The target is a DUF3253 domain-containing protein from Actinomycetes.

Target sequence, possibly a single domain: MRRGADGIPEPLRRELEAELTAARRSAAAPSAPSAPDMAGARIEDAQLALGHRHHPGDLGARLAATMRALLRHRKPESTICPSDAARVVGGESWRDLMHPAREVAADLAGSGVITVRQHGTDVDISEAVGPIRLARGPNW

Starting nanobody, numbered sequentially along the chain: QVQLQESGGGLVQAGGSLRLSCVASGRISSRWIMVWFRQAPGKERKFVAAIYLKNTKYAESVKGRFTISRDNAKNTVHLQMNSLKPEDTAVYYCHSGARYTPLEYWGKGTQVTVSS

The predicted pose of the binder on its target:
């Protein structure tokens, strides 16, 4: 998998850059009266995922921001793998972040921001064995 | 929406015990950070105890006397308060928050009064 100078795989970097551009465009639109905090949070997620913002001592925050940014970029029915976020944040050492990424997913699922799926079905991440997918949850 | 409702407060003599409960109306999990705060008259709200997964944390003033626990099947968090002192007199609030998201909820509070 090809990676840029920041260690982010090229396909994922393109998605995150597209999400940042879309977030800025949406925040600037005069007819988009979203709450200012939500518009800023979308931009912040993409910036944090891309490493444009410093968040010292909490890789979990960057993993969470990456999961949200990727899901926001993709269509509402789409899913991501926890390894997508691990690869963005961890670069070549992404395997070391798989456990933290799964823990972050469990936290986001616990609040309903995302849901965890296996074979197209919502599952409890604590009971899931094998590969999982992450999707937008009921509190998205 | 999650709504939190505390119960179990009341008047108790020093040295006595009370058990507070906080029932959530929506789904919560061990991944929610559940916290008890208390506020004495004229004072700021202060941290008492927290639980996240199986990990607990306590304010120094209550260590060894108070125990926080969670019953996920009943969507309930408890605060067992033993060896109560007059300085424990306060309104006790249940609070829940999620990691990595700005979701948080507060209960209405329950009064605990410890007489000498």
């Amino acid at each position: 998998m090809r990676r840029g100078a920041d260690g982010i795989p090229e396909p994922l970097r393109r998605e995150l850059e597209a999400e940042l551009t879309a977030a800025r465009r949406s925040a600037a639109a005069p007819s988009a009266p979203s709450a200012p905090d939500m518009a800023g949070a979308r931009i912040e997620d993409a910036q944090l995922a891309l490493g444009h913002r410093h968040h010292p001592g909490d890789l979990g925050a960057r993993l969470a921001a990456t999961m949200r940014a990727l899901l926001r970029h993709r269509k509402p029915e789409s899913t991501i793998c926890p390894s997508d976020a691990a690869r963005v944040v961890g670069g070549e050492s992404w395997r070391d972040l798989m456990h933290p990424a799964r823990e972050v997913a469990a936290d986001l699922a616990g609040s309903g921001v995302i849901t965890v799926r296996q074979h197209g079905t919502d599952v409890d991440i604590s009971e899931a064995v094998g590969p999982i997918r992450l999707a937008r949850g009921p509190n998205w | 929406q999650v709504q939190l409702q505390e119960s179990g407060g009341g008047l108790v003599q020093a040295g006595g015990s009370l058990r507070l409960s906080c029932v959530a109306s929506g789904r919560i999990s061990s991944r929610w950070i559940m916290v008890w705060f208390r506020q004495a008259p004229g004072k700021e709200r202060k941290f008492v105890a927290a639980i996240y997964l199986k990990n607990t944390k306590y304010a120094e003033s209550v260590k060894g006397r108070f125990t926080i626990s969670r019953d996920n099947a009943k969507n309930t968090v408890h605060l067992q308060m033993n060896s109560l002192k007059p300085e424990d007199t306060a309104v006790y609030y249940c609070h829940s928050g999620a990691r990595y998201t700005p979701l948080e909820y507060w209960g209405k509070g329950t009064q605990v009064t410890v007489s000498s």

All structures and binding changes here are computed predictions, not experimental observations.

What do you predict the binder swap K57Y does to target engagement?

Result: Probably much weaker engagement, so the starting design remains the current lead. The binder's K57, in CDR2, makes no lasting contact with the target, yet with tyrosine there the complex cannot be modelled with confidence. The contacts do not explain this loss.

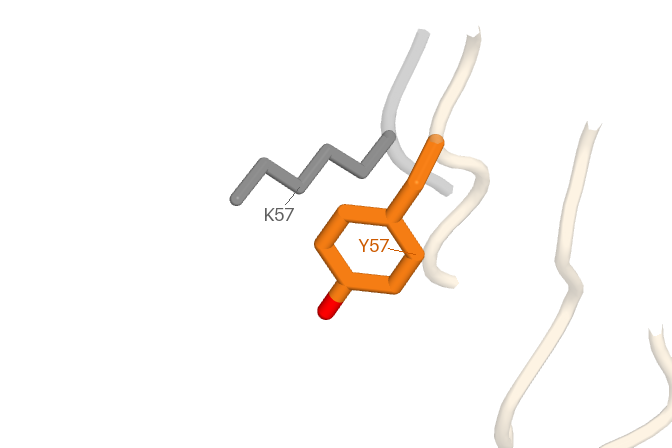
K57Y, with no target residue near enough to draw; close-ups show the old side chain in gray, the new in orange and target residues in blue. In every panel, a dashed line is a polar contact in that particular model; only those that persist from model to model count as bonds in the text.

Relative to the current lead, would S29Q be expected to raise or lower binding?

Result: Lower it, most likely, and the swap is dropped. The binder's S29, in CDR1, only grazes the target's G110. Glutamine gives no reliable binding arrangement, perhaps because a longer side chain fits poorly beside the target helix.

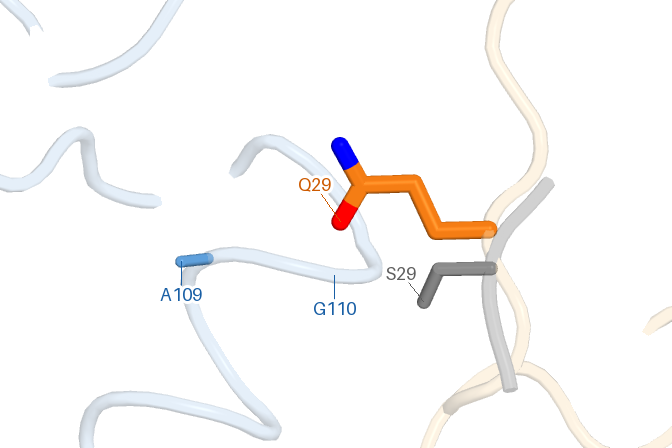
S29Q beside the target's A109 and G110.

Is predicted binding preserved in the S29R variant?

Result: No, it is predicted to fall sharply, and serine stays. Arginine puts a long, charged side chain in place of the light touch on the target's G110, and the nanobody's placement becomes uncertain. This strengthens the suspicion that size matters here.

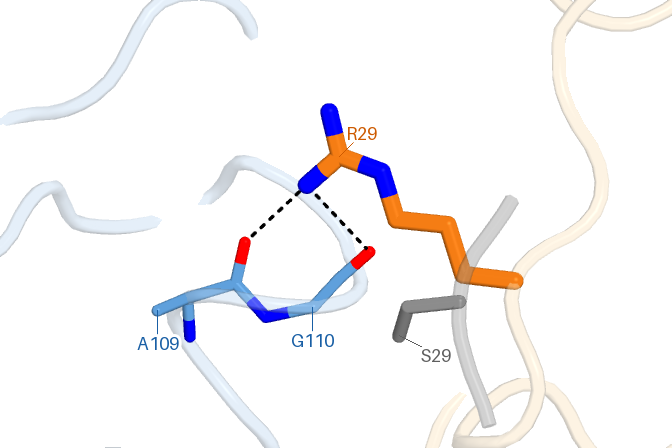
S29R beside the target's A109 and G110.

How is Y52K predicted to affect engagement?

Result: Probably much weaker engagement, so the current lead stands. The binder's Y52, in CDR2, hydrogen-bonds to the target's D107 and rests against it. Lysine might seem a natural partner for aspartate, but it yields no dependable complex. A rigid ring may position a hydrogen-bond donor better than a flexible chain can.

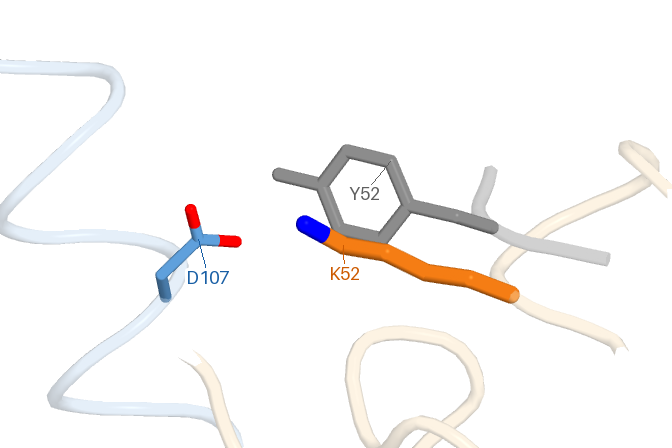
Y52K with the target's D107.

Would S29T be expected to raise or lower binding?

Result: Neither; it would likely leave predicted binding about unchanged, and it is not adopted. Threonine, also small and hydroxyl-bearing, brushes the target's G110 as serine does. The binder's R31 loses its hydrogen bond to the backbone of the target's E103, with little apparent net cost.

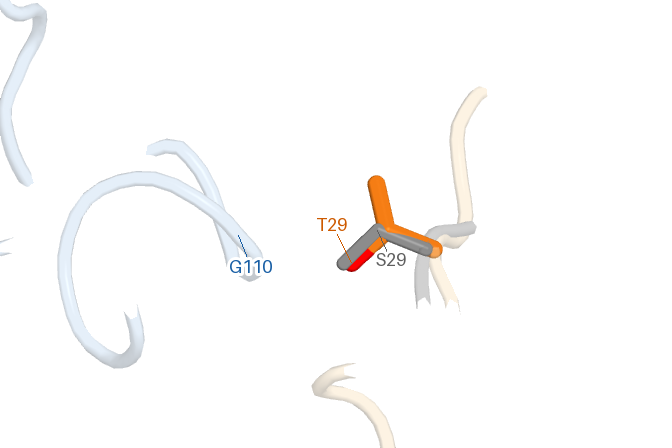
S29T beside the target's G110.

Does modelled binding survive the R31H swap?

Result: It is predicted to be greatly reduced, so arginine stays. The binder's R31, in CDR1, forms salt bridges with the target's E103 and D107, hydrogen-bonds to the E103 backbone, and lies against A106 and D107. Histidine gives no trustworthy fit. Shorter and mostly uncharged, it probably cannot join two acids a helical turn apart.

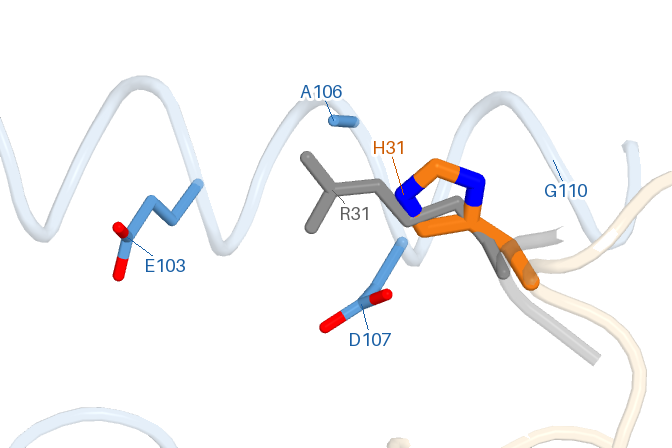
R31H with the target's E103, A106, D107 and G110.

Predict the consequence of Y100L for engagement.

Result: Probably much weaker engagement, and the swap is discarded. The binder's Y100, in CDR3, nestles against the target's G60, A61, A64, V104 and D107, while its backbone hydrogen-bonds to R68. With leucine, no clear binding mode emerges. Glycine and alanine leave room on a helix surface, which a broad ring plausibly fills better than a short, branched chain.

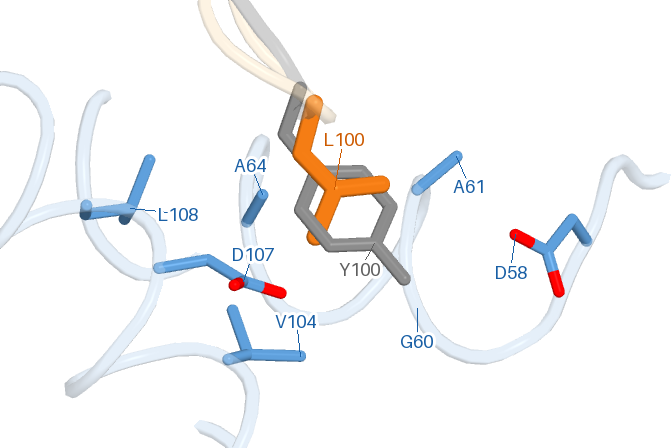
Y100L among the target's D58, G60, A61, A64, V104, D107 and L108.

Against the current lead, is G97E predicted to raise or lower binding?

Result: Raise it, most likely, and the G97E variant becomes the current lead. Neither glycine nor glutamate at this CDR3 position keeps a persistent contact with the target, so the contacts do not account for the gain. Replacing a flexible glycine might steady the loop, but that is conjecture.

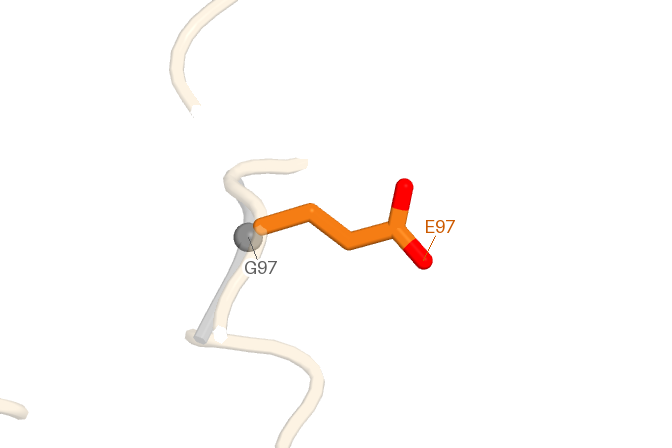
G97E, with no target residue near enough to draw.

With G97E in place, is predicted binding preserved in the R31N variant?

Result: No, a large reduction is predicted, and the current lead is unchanged. Asparagine leaves the complex poorly defined. It can donate hydrogen bonds, but presumably lacks the reach and charge to replace arginine's salt bridges with the target's E103 and D107.

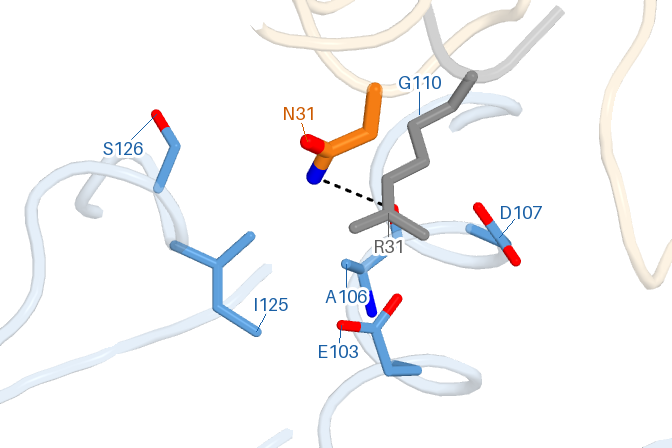
R31N with the target's E103, A106, D107, G110, I125 and S126.

What consequence would you predict for S29D?

Result: Probably weaker engagement, so serine is retained. Aspartate skims the target's G110 just as serine does, so the contacts offer no explanation. Its negative charge may be unwelcome near an acidic helix, suggesting that being small is not enough here.

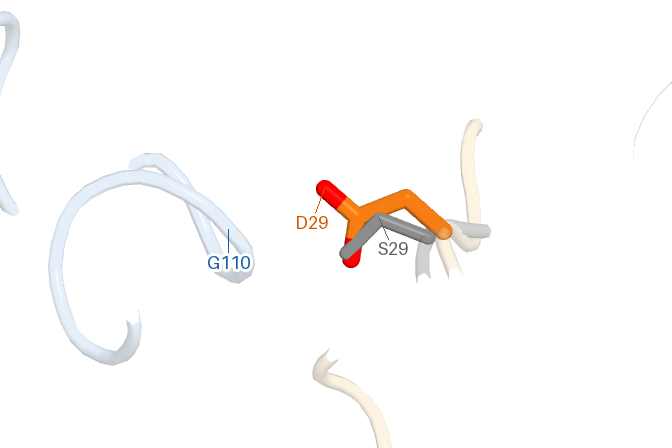
S29D beside the target's G110.

Would Y52N be expected to raise or lower binding?

Result: Lower it greatly, most likely, and tyrosine stays. In the current lead, the binder's Y52 hydrogen-bonds to the target's D107. Asparagine, a much shorter donor, gives no convincing arrangement. Taken with lysine, this suggests that the site depends on tyrosine's shape and reach as well as its polarity.

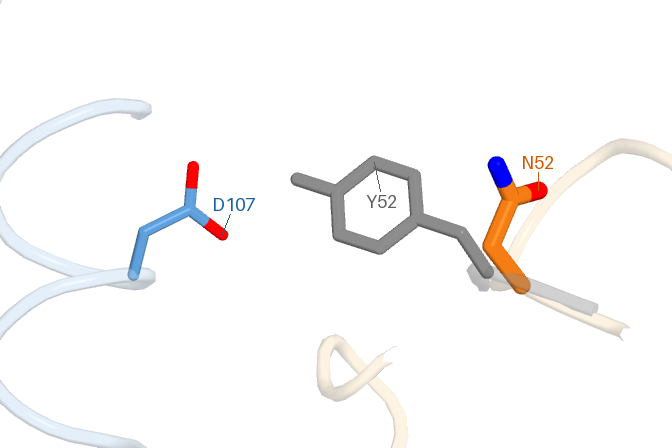
Y52N with the target's D107.

Is predicted binding preserved in the W32F variant?

Result: Preserved and improved, by prediction, so W32F joins G97E in the current lead. The binder's W32, in CDR1, hydrogen-bonds to the backbone of the target's G110 and presses on S111. Phenylalanine cannot make that bond but keeps the S111 contact, and the binder's S29 now settles against G110. The smaller ring may let the loop sit more snugly, outweighing the lost bond.

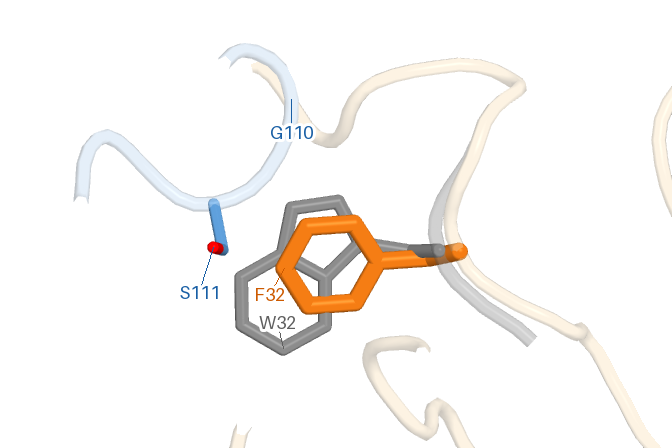
W32F with the target's G110 and S111.

Predict what R31E does to engagement.

Result: Probably much weaker engagement, so the swap is left behind. No credible complex is found for this variant. Glutamate reverses the charge where arginine pairs with the target's E103 and D107, likely turning attraction into repulsion.

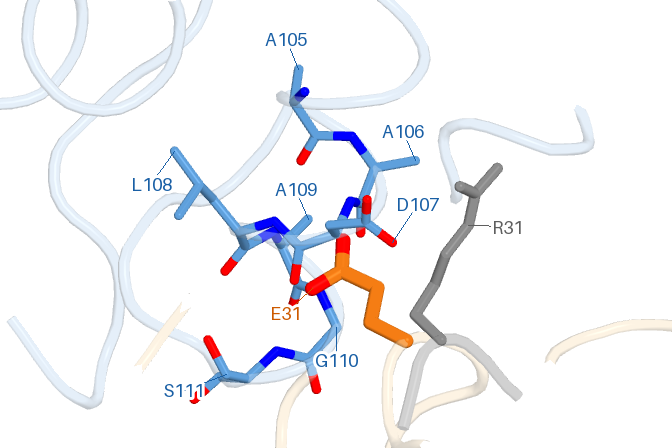
R31E, laid onto the earlier design's pose, with the target's A105 through S111.

Relative to the current lead, would R31K be expected to raise or lower binding?

Result: Lower it greatly, most likely, and arginine is kept. Lysine retains the positive charge, yet its placement on the target is unreliable. Charge alone therefore seems insufficient: arginine's flat guanidinium group can donate hydrogen bonds across a wider span, which may be needed to hold the target's E103 and D107 together.

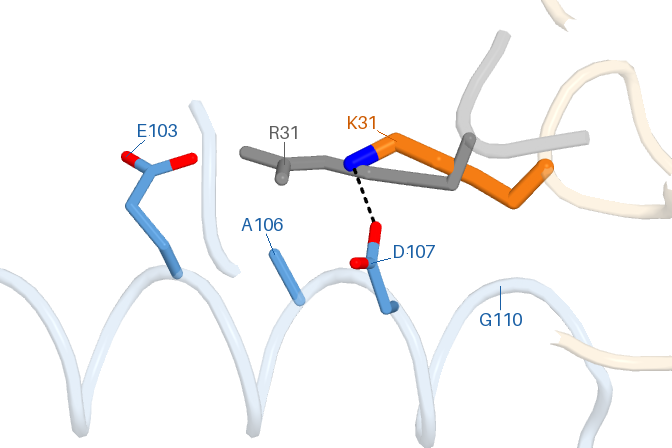
R31K with the target's E103, A106, D107 and G110.

Does the R31Y variant preserve modelled binding?

Result: No, it is predicted to drop steeply, and the current lead holds. Tyrosine offers bulk and a hydroxyl but cannot form arginine's salt bridges, and the complex again remains unresolved. All the swaps at this position point to a need for arginine's combined charge, length and shape.

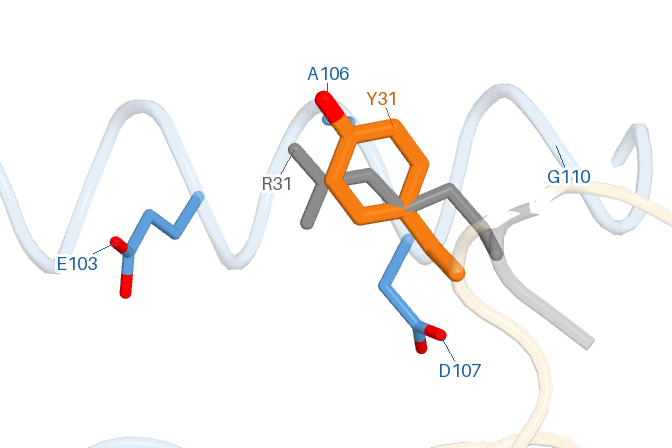
R31Y with the target's E103, A106, D107 and G110.

The best design overall carries W32F+G97E. It has a confidently modelled interface and is predicted to bind far better than the starting nanobody.

Its sequence: QVQLQESGGGLVQAGGSLRLSCVASGRISSRFIMVWFRQAPGKERKFVAAIYLKNTKYAESVKGRFTISRDNAKNTVHLQMNSLKPEDTAVYYCHSEARYTPLEYWGKGTQVTVSS

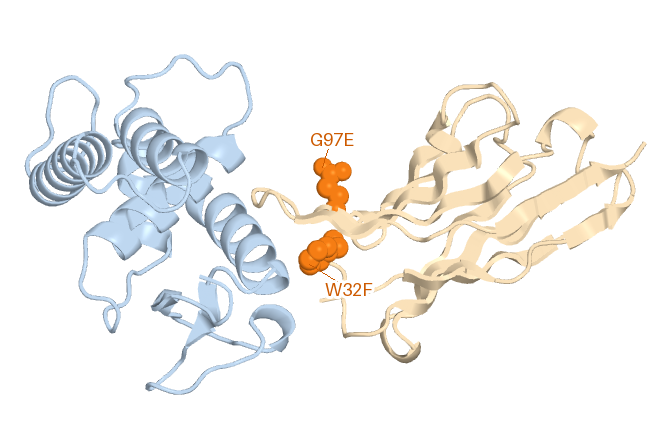
The whole final complex, with the target in pale blue, the binder in pale orange and the side chains that differ from the start as orange spheres.

The predictions favor a binder built around the target's D107, which receives salt bridges from the binder's R31 and R99 and a hydrogen bond from Y52. They favor arginine at binder position 31, where it also reaches the target's E103, and tyrosine at 52. Tyrosine is preferred over leucine at 100, covering the target's G60, A61, A64 and V104. The binder's T101 hydrogen-bonds to the target's S111 and touches V113, though neither T101 nor R99 is tested by a swap.

Beside the target's G110 and S111, the predictions favor a small, neutral side chain at binder position 29 and phenylalanine over tryptophan at 32. Away from direct contact, they prefer glutamate to glycine at 97 and lysine to tyrosine at 57, for reasons the contacts leave open. They discourage long or charged side chains at 29, giving up the ring at 52 or 100, and replacing R31, even with lysine.